User: The target is a glycosyltransferase family 2 protein from Bacteroidaceae, possibly just one domain of it.

Target sequence: MNKKLVSIIMPVYQAEKFLCDTINSVLAQTYSNWELILVDDGSTDSSGEICDTYARKDNRIKVVHQLNAGQASARNSGMDLAKGDYIGFLDNDDFYYPDTVRILVIFLTILKIYT

Starting minibinder, 76 residues: PLHSLTVKVKDKKEIYEMILNAAKKFRASKKLPKSVEELELNEVFVFEDEDGNKFYVKLVSDKPIEAFIQLNRKRR

Predicted starting complex, target first:
């Protein structure tokens, strides 16, 4: 059975205080077949540099830098790059619990298997 | 915001069957639609597993046909 890819889209704007913790929550996922798309929406603090640093360390992490156009625009930019079978959104000041993605994938697998 | 995934499916009947299958495995918080025709856009169905995690299932688009699955995890 092929493992499903989950695309996680994170709009990023002026998030230097929380961004590392939020990205680390994705790195800590027990489900490993994900991609993280960080969309830097014209940040003027260190957020953009933080994004680039993480992308250099893990090839599942991708970064887009754009002129500030708002959260909806940043989400759309991430959607354009997403290659996953499932799409998730994570705000830059929130976090996933370690088994969040795994639980969602299991739930969807149960739903599809029984159809 | 919320922890969620979106899934694309072939047609609305597949989403309806996914909702019925969820009800076989999980506790549903409300009465399920009696047919695929009763499944309305943006109607939310809530299912709970034995650990208290809640899954919100919603038909979010008729073209393309997509369901939105959201996890609201019980906190300890």
């Amino acid at each position: 059975m092929n493992k499903k890819l989950v695309s996680i889209i994170m709009p990023v704007y002026q998030a230097e205080k929380f961004l590392c913790d939020t990205i680390n929550s994705v790195l800590a996922q027990t489900y490993s077949n994900w991609e993280l798309i960080l969309v830097d929406d014209g940040s003027t603090d260190s957020s953009g540099e933080i994004c680039d640093t993480y992308a250099r360390k893990d090839n599942r992490i991708k970064v887009v830098h754009q002129l500030n156009a708002g959260q909806a625009s940043a989400r759309n930019s991430g959607m354009d790059l997403a290659k996953g079978d499932y799409i998730g959104f994570l705000d830059n000041d929130d976090f996933y619990y370690p088994d969040t993605v795994r639980i969602l994938v299991i739930f969807l697998t149960i739903l599809k298997i029984y159809t | 915001p919320l922890h969620s995934l979106t899934v694309k499916v072939k047609d609305k009947k597949e989403i309806y069957e996914m909702i019925l299958n969820a009800a076989k495995k999980f506790r549903a918080s409300k009465k399920l639609p009696k047919s695929v025709e009763e499944l309305e856009l943006n109607e939310v169905f809530v299912f709970e597993d034995e650990d208290g995690n809640k899954f919100y299932v919603k038909l979010v688009s008729d073209k393309p046909i997509e369901a939105f699955i959201q996890l609201n995890r019980k906190r300890r």

What is the site like?

Reply: It is largely hydrophobic. A target helix presents I103, L104, F107, L108, I110 and L111 to the binder's sheet and first helix, while binder strand 1 pairs with the target backbone at I87. Nearby lie the target's Y96, Y97 and acidic D94 and D99. Every structure and effect described here comes from computational prediction, not measurement.

User: What does T6I+K25R do?

Reply: It gives a predicted gain and becomes the template, the design on which further substitutions are made. Binder position 6 keeps its backbone hydrogen bond to target I87, and the more hydrophobic isoleucine adds packing against F89. In binder helix 1, R25 rests on target I110 as lysine does, and M18 picks up target K112. The added packing plausibly helps, but neither substitution is tested alone.

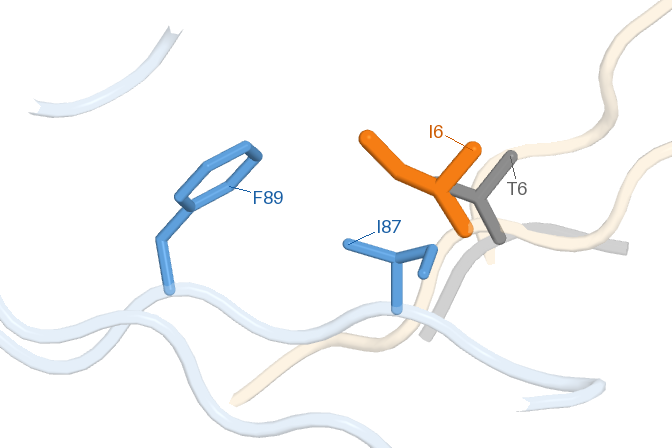
T6I beside target I87 and F89, with the old side chain gray, the new one orange and target residues blue. These views use one predicted model apiece and draw its polar contacts as dashes; the discussion ignores those that don't recur across predictions.

User: And P1D+F55L?

Reply: This mutant underperforms badly in silico and is dropped. In the template, the terminal P1 touches target Y97, and F55 on strand 3 lies against target I103 and F107. The mutant cannot be placed reliably, so its contacts are unknown. Leucine may fill the ring's space poorly, though the new charge could also matter.

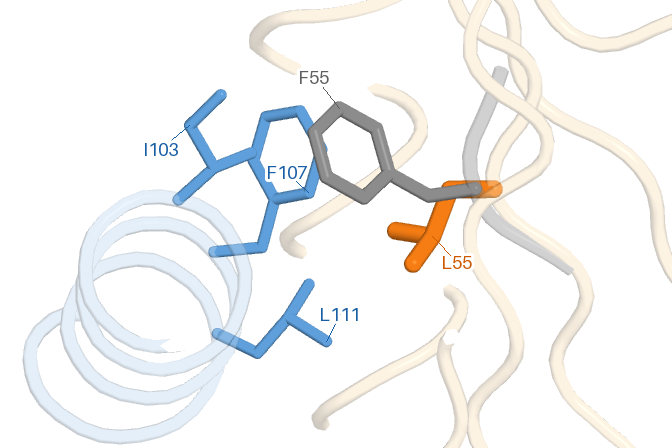
F55L with target I103, F107 and L111.

User: What about L5M+V7G?

Reply: A large predicted loss, so the template stays. Its strand 1 residues L5 and V7 both contact target Y86 and L108, and L5 also reaches L104. No dependable binding arrangement emerges for the mutant. Glycine removes a side chain and favors strands less, while methionine is more flexible than leucine, so either might loosen this edge.

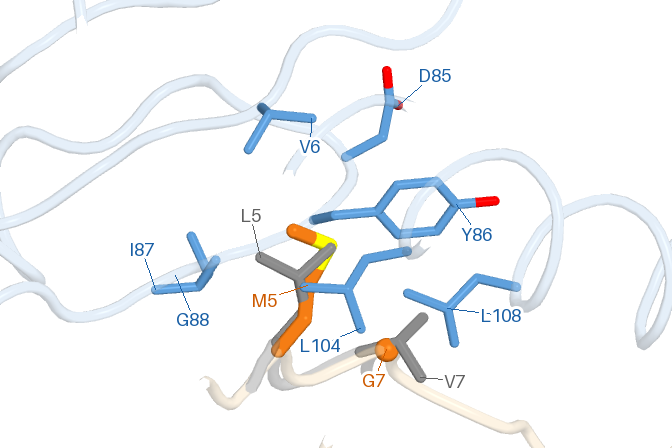
L5M+V7G among target V6, D85, Y86, I87, G88, L104 and L108.

User: How does L71A fare?

Reply: It is predicted to be damaging and is not kept. L71, in a binder loop, spans target I103 and L104, whereas alanine reaches only L104. Binder M18 also loses target K112, and binder R73 stops packing on Y97. The shorter side chain probably covers too little of the hydrophobic helix.

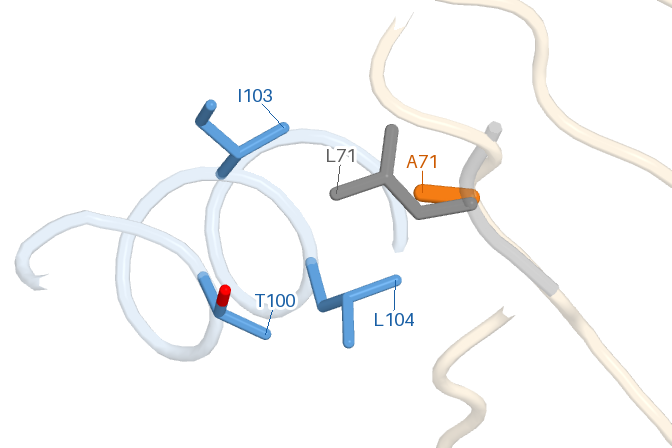
L71A near target T100, I103 and L104.

User: What happens with R25N?

Reply: It outperforms the template in silico and replaces it. Asparagine on helix 1 touches target I110 just as arginine does, so that contact needs no long, positive side chain. Binder I6 meanwhile loses its packing on target F89. These contacts do not explain the gain.

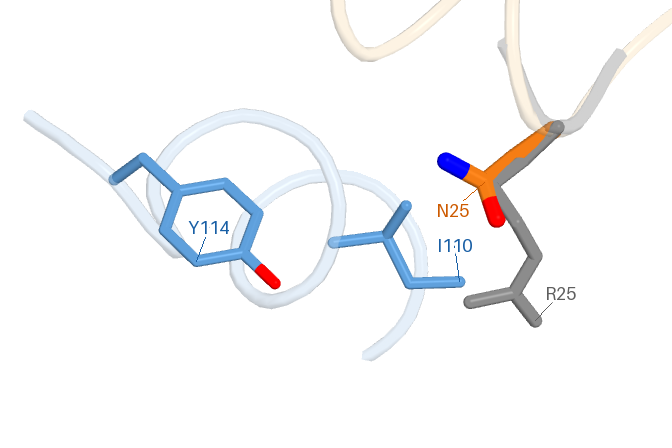
R25N with target I110 and Y114.

User: And M18V+N21W?

Reply: The pair is predicted to be severely damaging and is discarded. On the template's helix 1, M18 lies against target L111 and K112, while N21 touches L111 and hydrogen bonds to its backbone. The mutant's position on the target is uncertain. Valine is shorter and less suited to helices, and bulky tryptophan is unlikely to reproduce asparagine's hydrogen bond, so both are suspects.

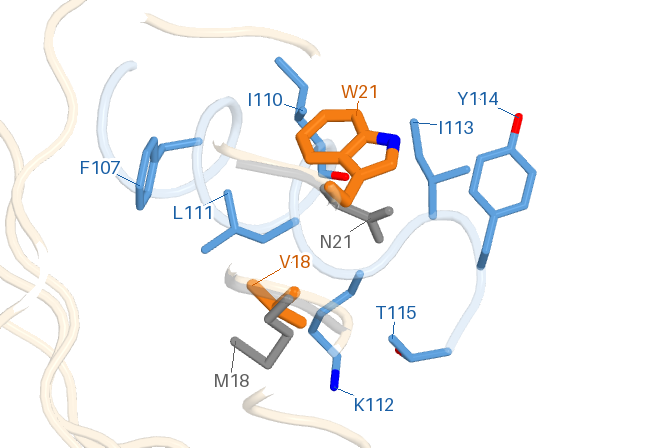
M18V+N21W overlaid on the earlier design's pose, with target F107 and I110 through T115.

User: What does P1K+S4D give?

Reply: A large predicted loss, leaving the template as it is. Binder position 1 trades proline's packing on target Y97 for a lysine salt bridge with D94. Position 4, in strand 1, only grazes target I87, G88 and F89 with either side chain. A carboxylate may be unwelcome beside that nonpolar patch, and a new salt bridge evidently guarantees nothing.

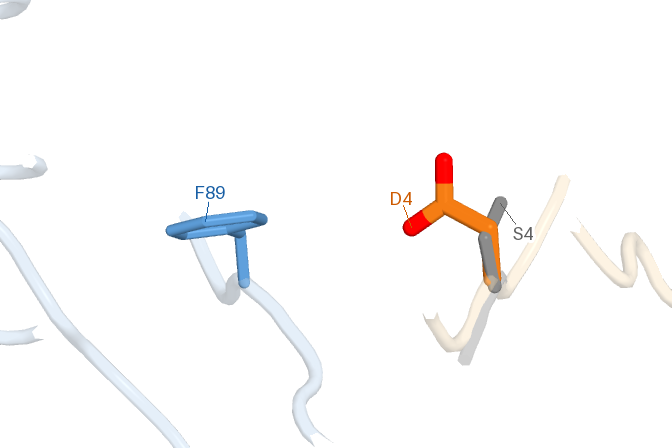
S4D beside target F89.

User: And S4E?

Reply: It underperforms in silico, so serine stays. Glutamate likewise just brushes target I87, G88 and F89. Binder H3 and I6 gain packing on target Y97 and F89 respectively, while binder E14 loses its packing on T115. This single substitution supports the inference that negative charge suits position 4 poorly.

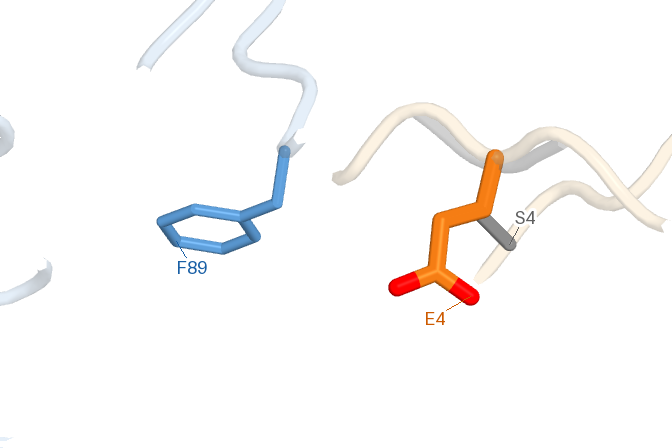
S4E beside target F89.

User: How about A67V?

Reply: It is predicted to be advantageous and joins the template. Neither alanine nor valine at this strand 4 position makes a consistent contact with the target here, so the interface offers no explanation. Valine's preference for strands might steady the binder's sheet.

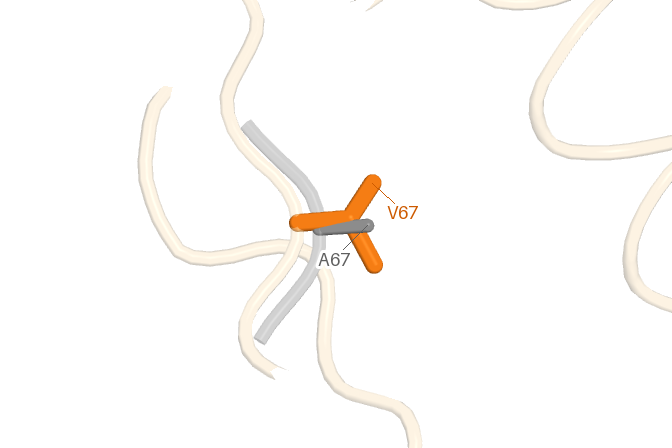
A67V, with no target residue close enough to draw.

User: What does F55H do?

Reply: It causes a large predicted loss and is rejected. Binder F55 packs against target I103 and F107, but with histidine there is no trustworthy model of the complex. As the only substitution, it points directly to position 55, where a smaller, more polar ring seems a poor match for hydrophobic partners.

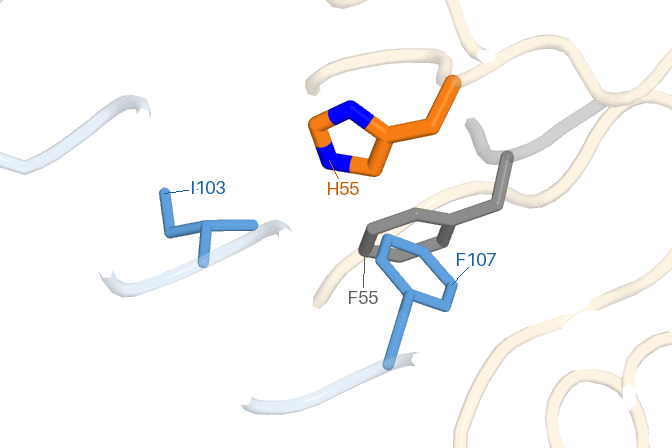
F55H facing target I103 and F107.

User: And A28P+K30G?

Reply: This mutant outperforms the template in silico, and both substitutions carry forward. These loop positions have no lasting hold on the target before or after. Elsewhere, binder H3 gains a hydrogen bond to target D94, and V67 now meets target L104 and F107. Binder V7 loses target L108, and I69 loses both F107 and L108. Proline restricts the backbone and glycine frees it, so a reshaped loop may shift how the binder sits, though their shares cannot be separated.

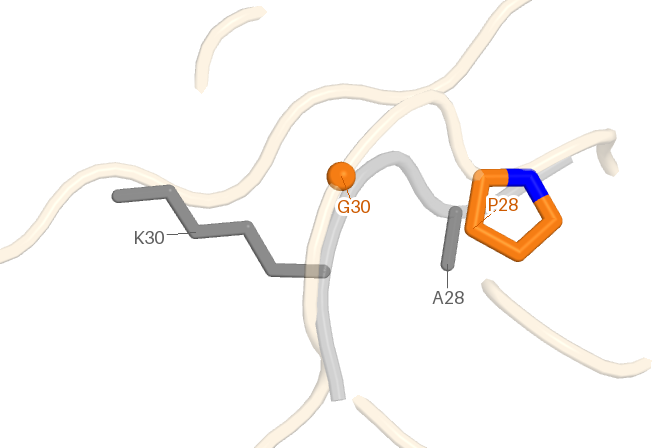
A28P+K30G, with no target residue near enough to show.

User: What about L5Y+I6T?

Reply: It underperforms heavily in silico, and the template is unchanged. Binder L5 nestles among target V6, Y86, L104 and L108, while I6 pairs with target I87 and touches F89 again. The mutant finds no convincing placement. Since the starting design accommodates T6, the likelier cause is tyrosine, which may be too large and polar for leucine's pocket.

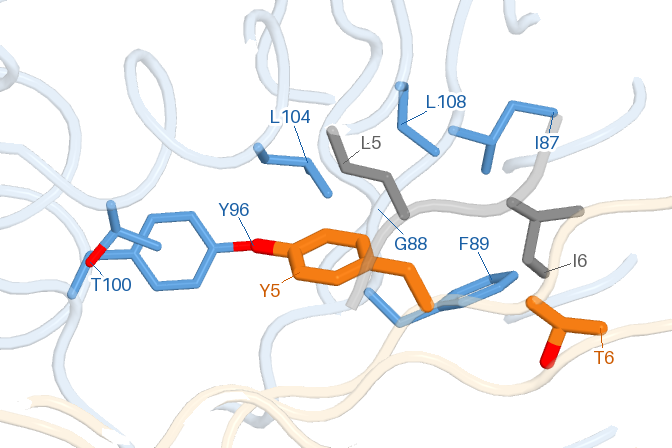
L5Y+I6T with target I87, G88, F89, Y96, T100, L104 and L108.

User: How does V7A+E17Q+I69L fare?

Reply: A predicted gain makes it the new template. Binder A7 keeps valine's contact with target Y86. On helix 1, Q17 settles against target T115, which glutamate only skims. On strand 4, L69 retains target I103 and L104 and adds T100. Binder K8 also gains a backbone hydrogen bond with target K112. A closer fit is plausible, but no single substitution can take the credit.

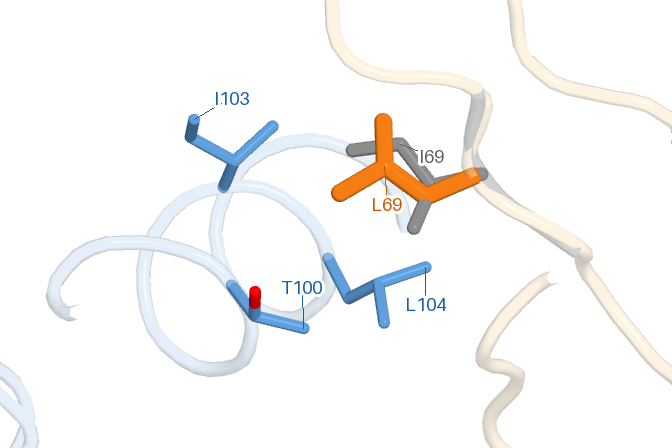
I69L against target T100, I103 and L104.

User: And L39I+E50K+F55H?

Reply: It is predicted to be strongly damaging, and none of it is kept. Loop positions 39 and 50 form no regular target contacts in either version. Binder H55 still meets target F107 but lacks phenylalanine's contact with I103. Given its effect alone, F55H is the probable cause.

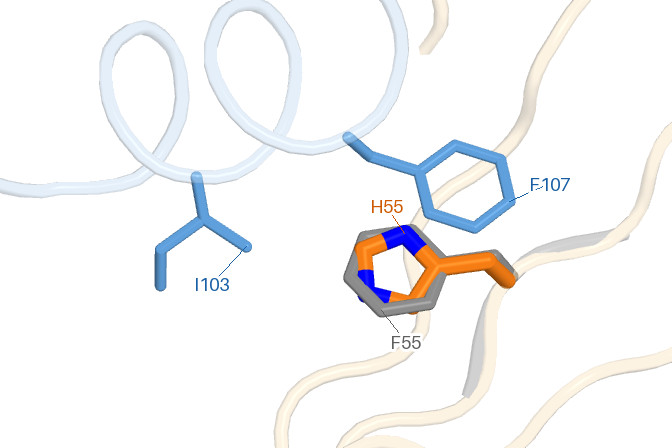
F55H with target I103 and F107.

User: What happens with Q17E+M18I+F55M?

Reply: The predicted loss is large, so the template stands. Binder position 17 leaves target T115 and scarcely reaches I110, while position 18 exchanges L111 and K112 for I110. The hydrogen bonds from binder K8 to target K112 and from N21 to L111 disappear, as does I6's packing on F89. Yet binder M55 keeps target I103 and F107 and adds L104, binder A22 gains F107, and L69 gains F107 and L108. This extra packing apparently cannot offset a disturbed helix 1, though the responsible substitution is unclear.

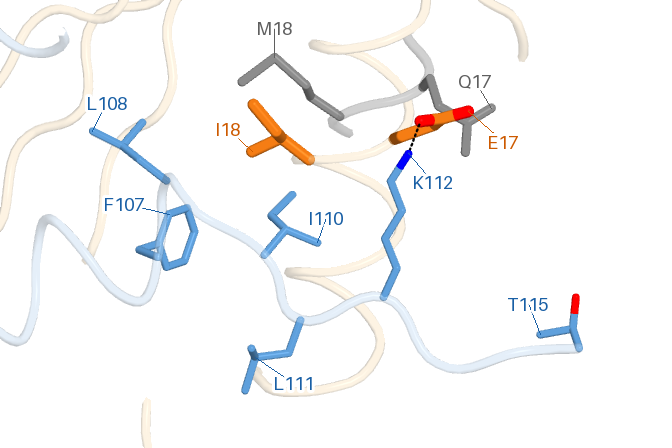
Q17E+M18I near target F107, L108, I110, L111, K112 and T115.

User: And P1S+F55H?

Reply: It falls far below the template in silico and is set aside. Binder P1 has no stable target contact in this template, whereas F55 still covers target I103 and F107. How the mutant would dock is unresolved. The result resembles F55H alone, so it says little about serine.

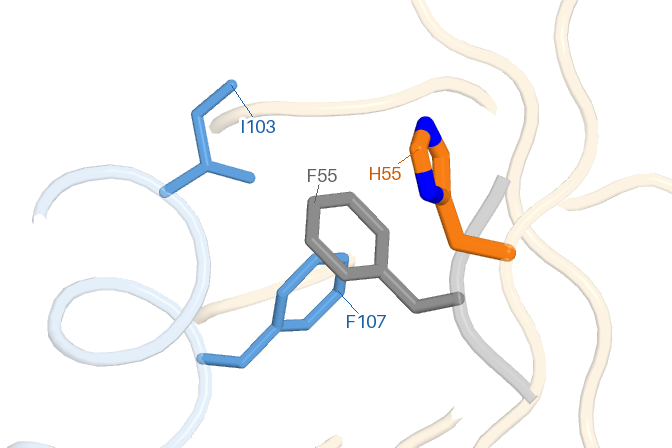
F55H alongside target I103 and F107.

User: Which design is best overall?

Reply: The one carrying T6I+V7A+E17Q+K25N+A28P+K30G+A67V+I69L relative to the start. It far outperforms the starting design in silico, and its interface is predicted with confidence.

Final sequence: PLHSLIAKVKDKKEIYQMILNAAKNFRPSGKLPKSVEELELNEVFVFEDEDGNKFYVKLVSDKPIEVFLQLNRKRR

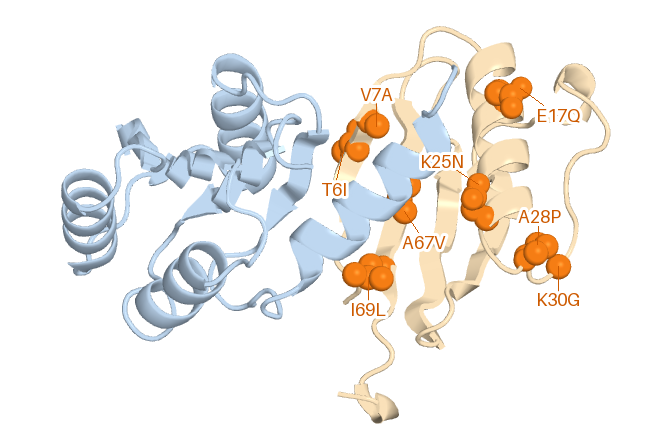
The final complex, with the target pale blue, the binder pale orange and side chains that differ from the start as orange spheres.

User: What does this target want from a binder?

Reply: The predictions favor hydrophobic cover for the target helix around I103, L104 and F107. Binder F55 has the clearest support, with F26, F47, V57, V67 and L69 completing that surface, and leucine preferred to alanine at 71. On strand 1, they favor leucine at 5, backbone pairing between position 6 and target I87, and a small neutral residue at 4, with alanine acceptable at 7.

On helix 1, the favored design keeps the long, nonpolar M18 against target L111 and the N21 amide bonded to the target backbone, with neutral amides at 17 and 25. Polar contacts line the rim, joining binder H3, E14 and R76 to target D94, K112 and D99 respectively. The loop pair P28 and G30 appears to help indirectly.

The predictions argue against histidine at 55 and acids at 4. Less certainly, because these substitutions only appear in combinations, they also disfavor leucine or methionine at 55, glycine at 7, and replacing L5, M18 or N21.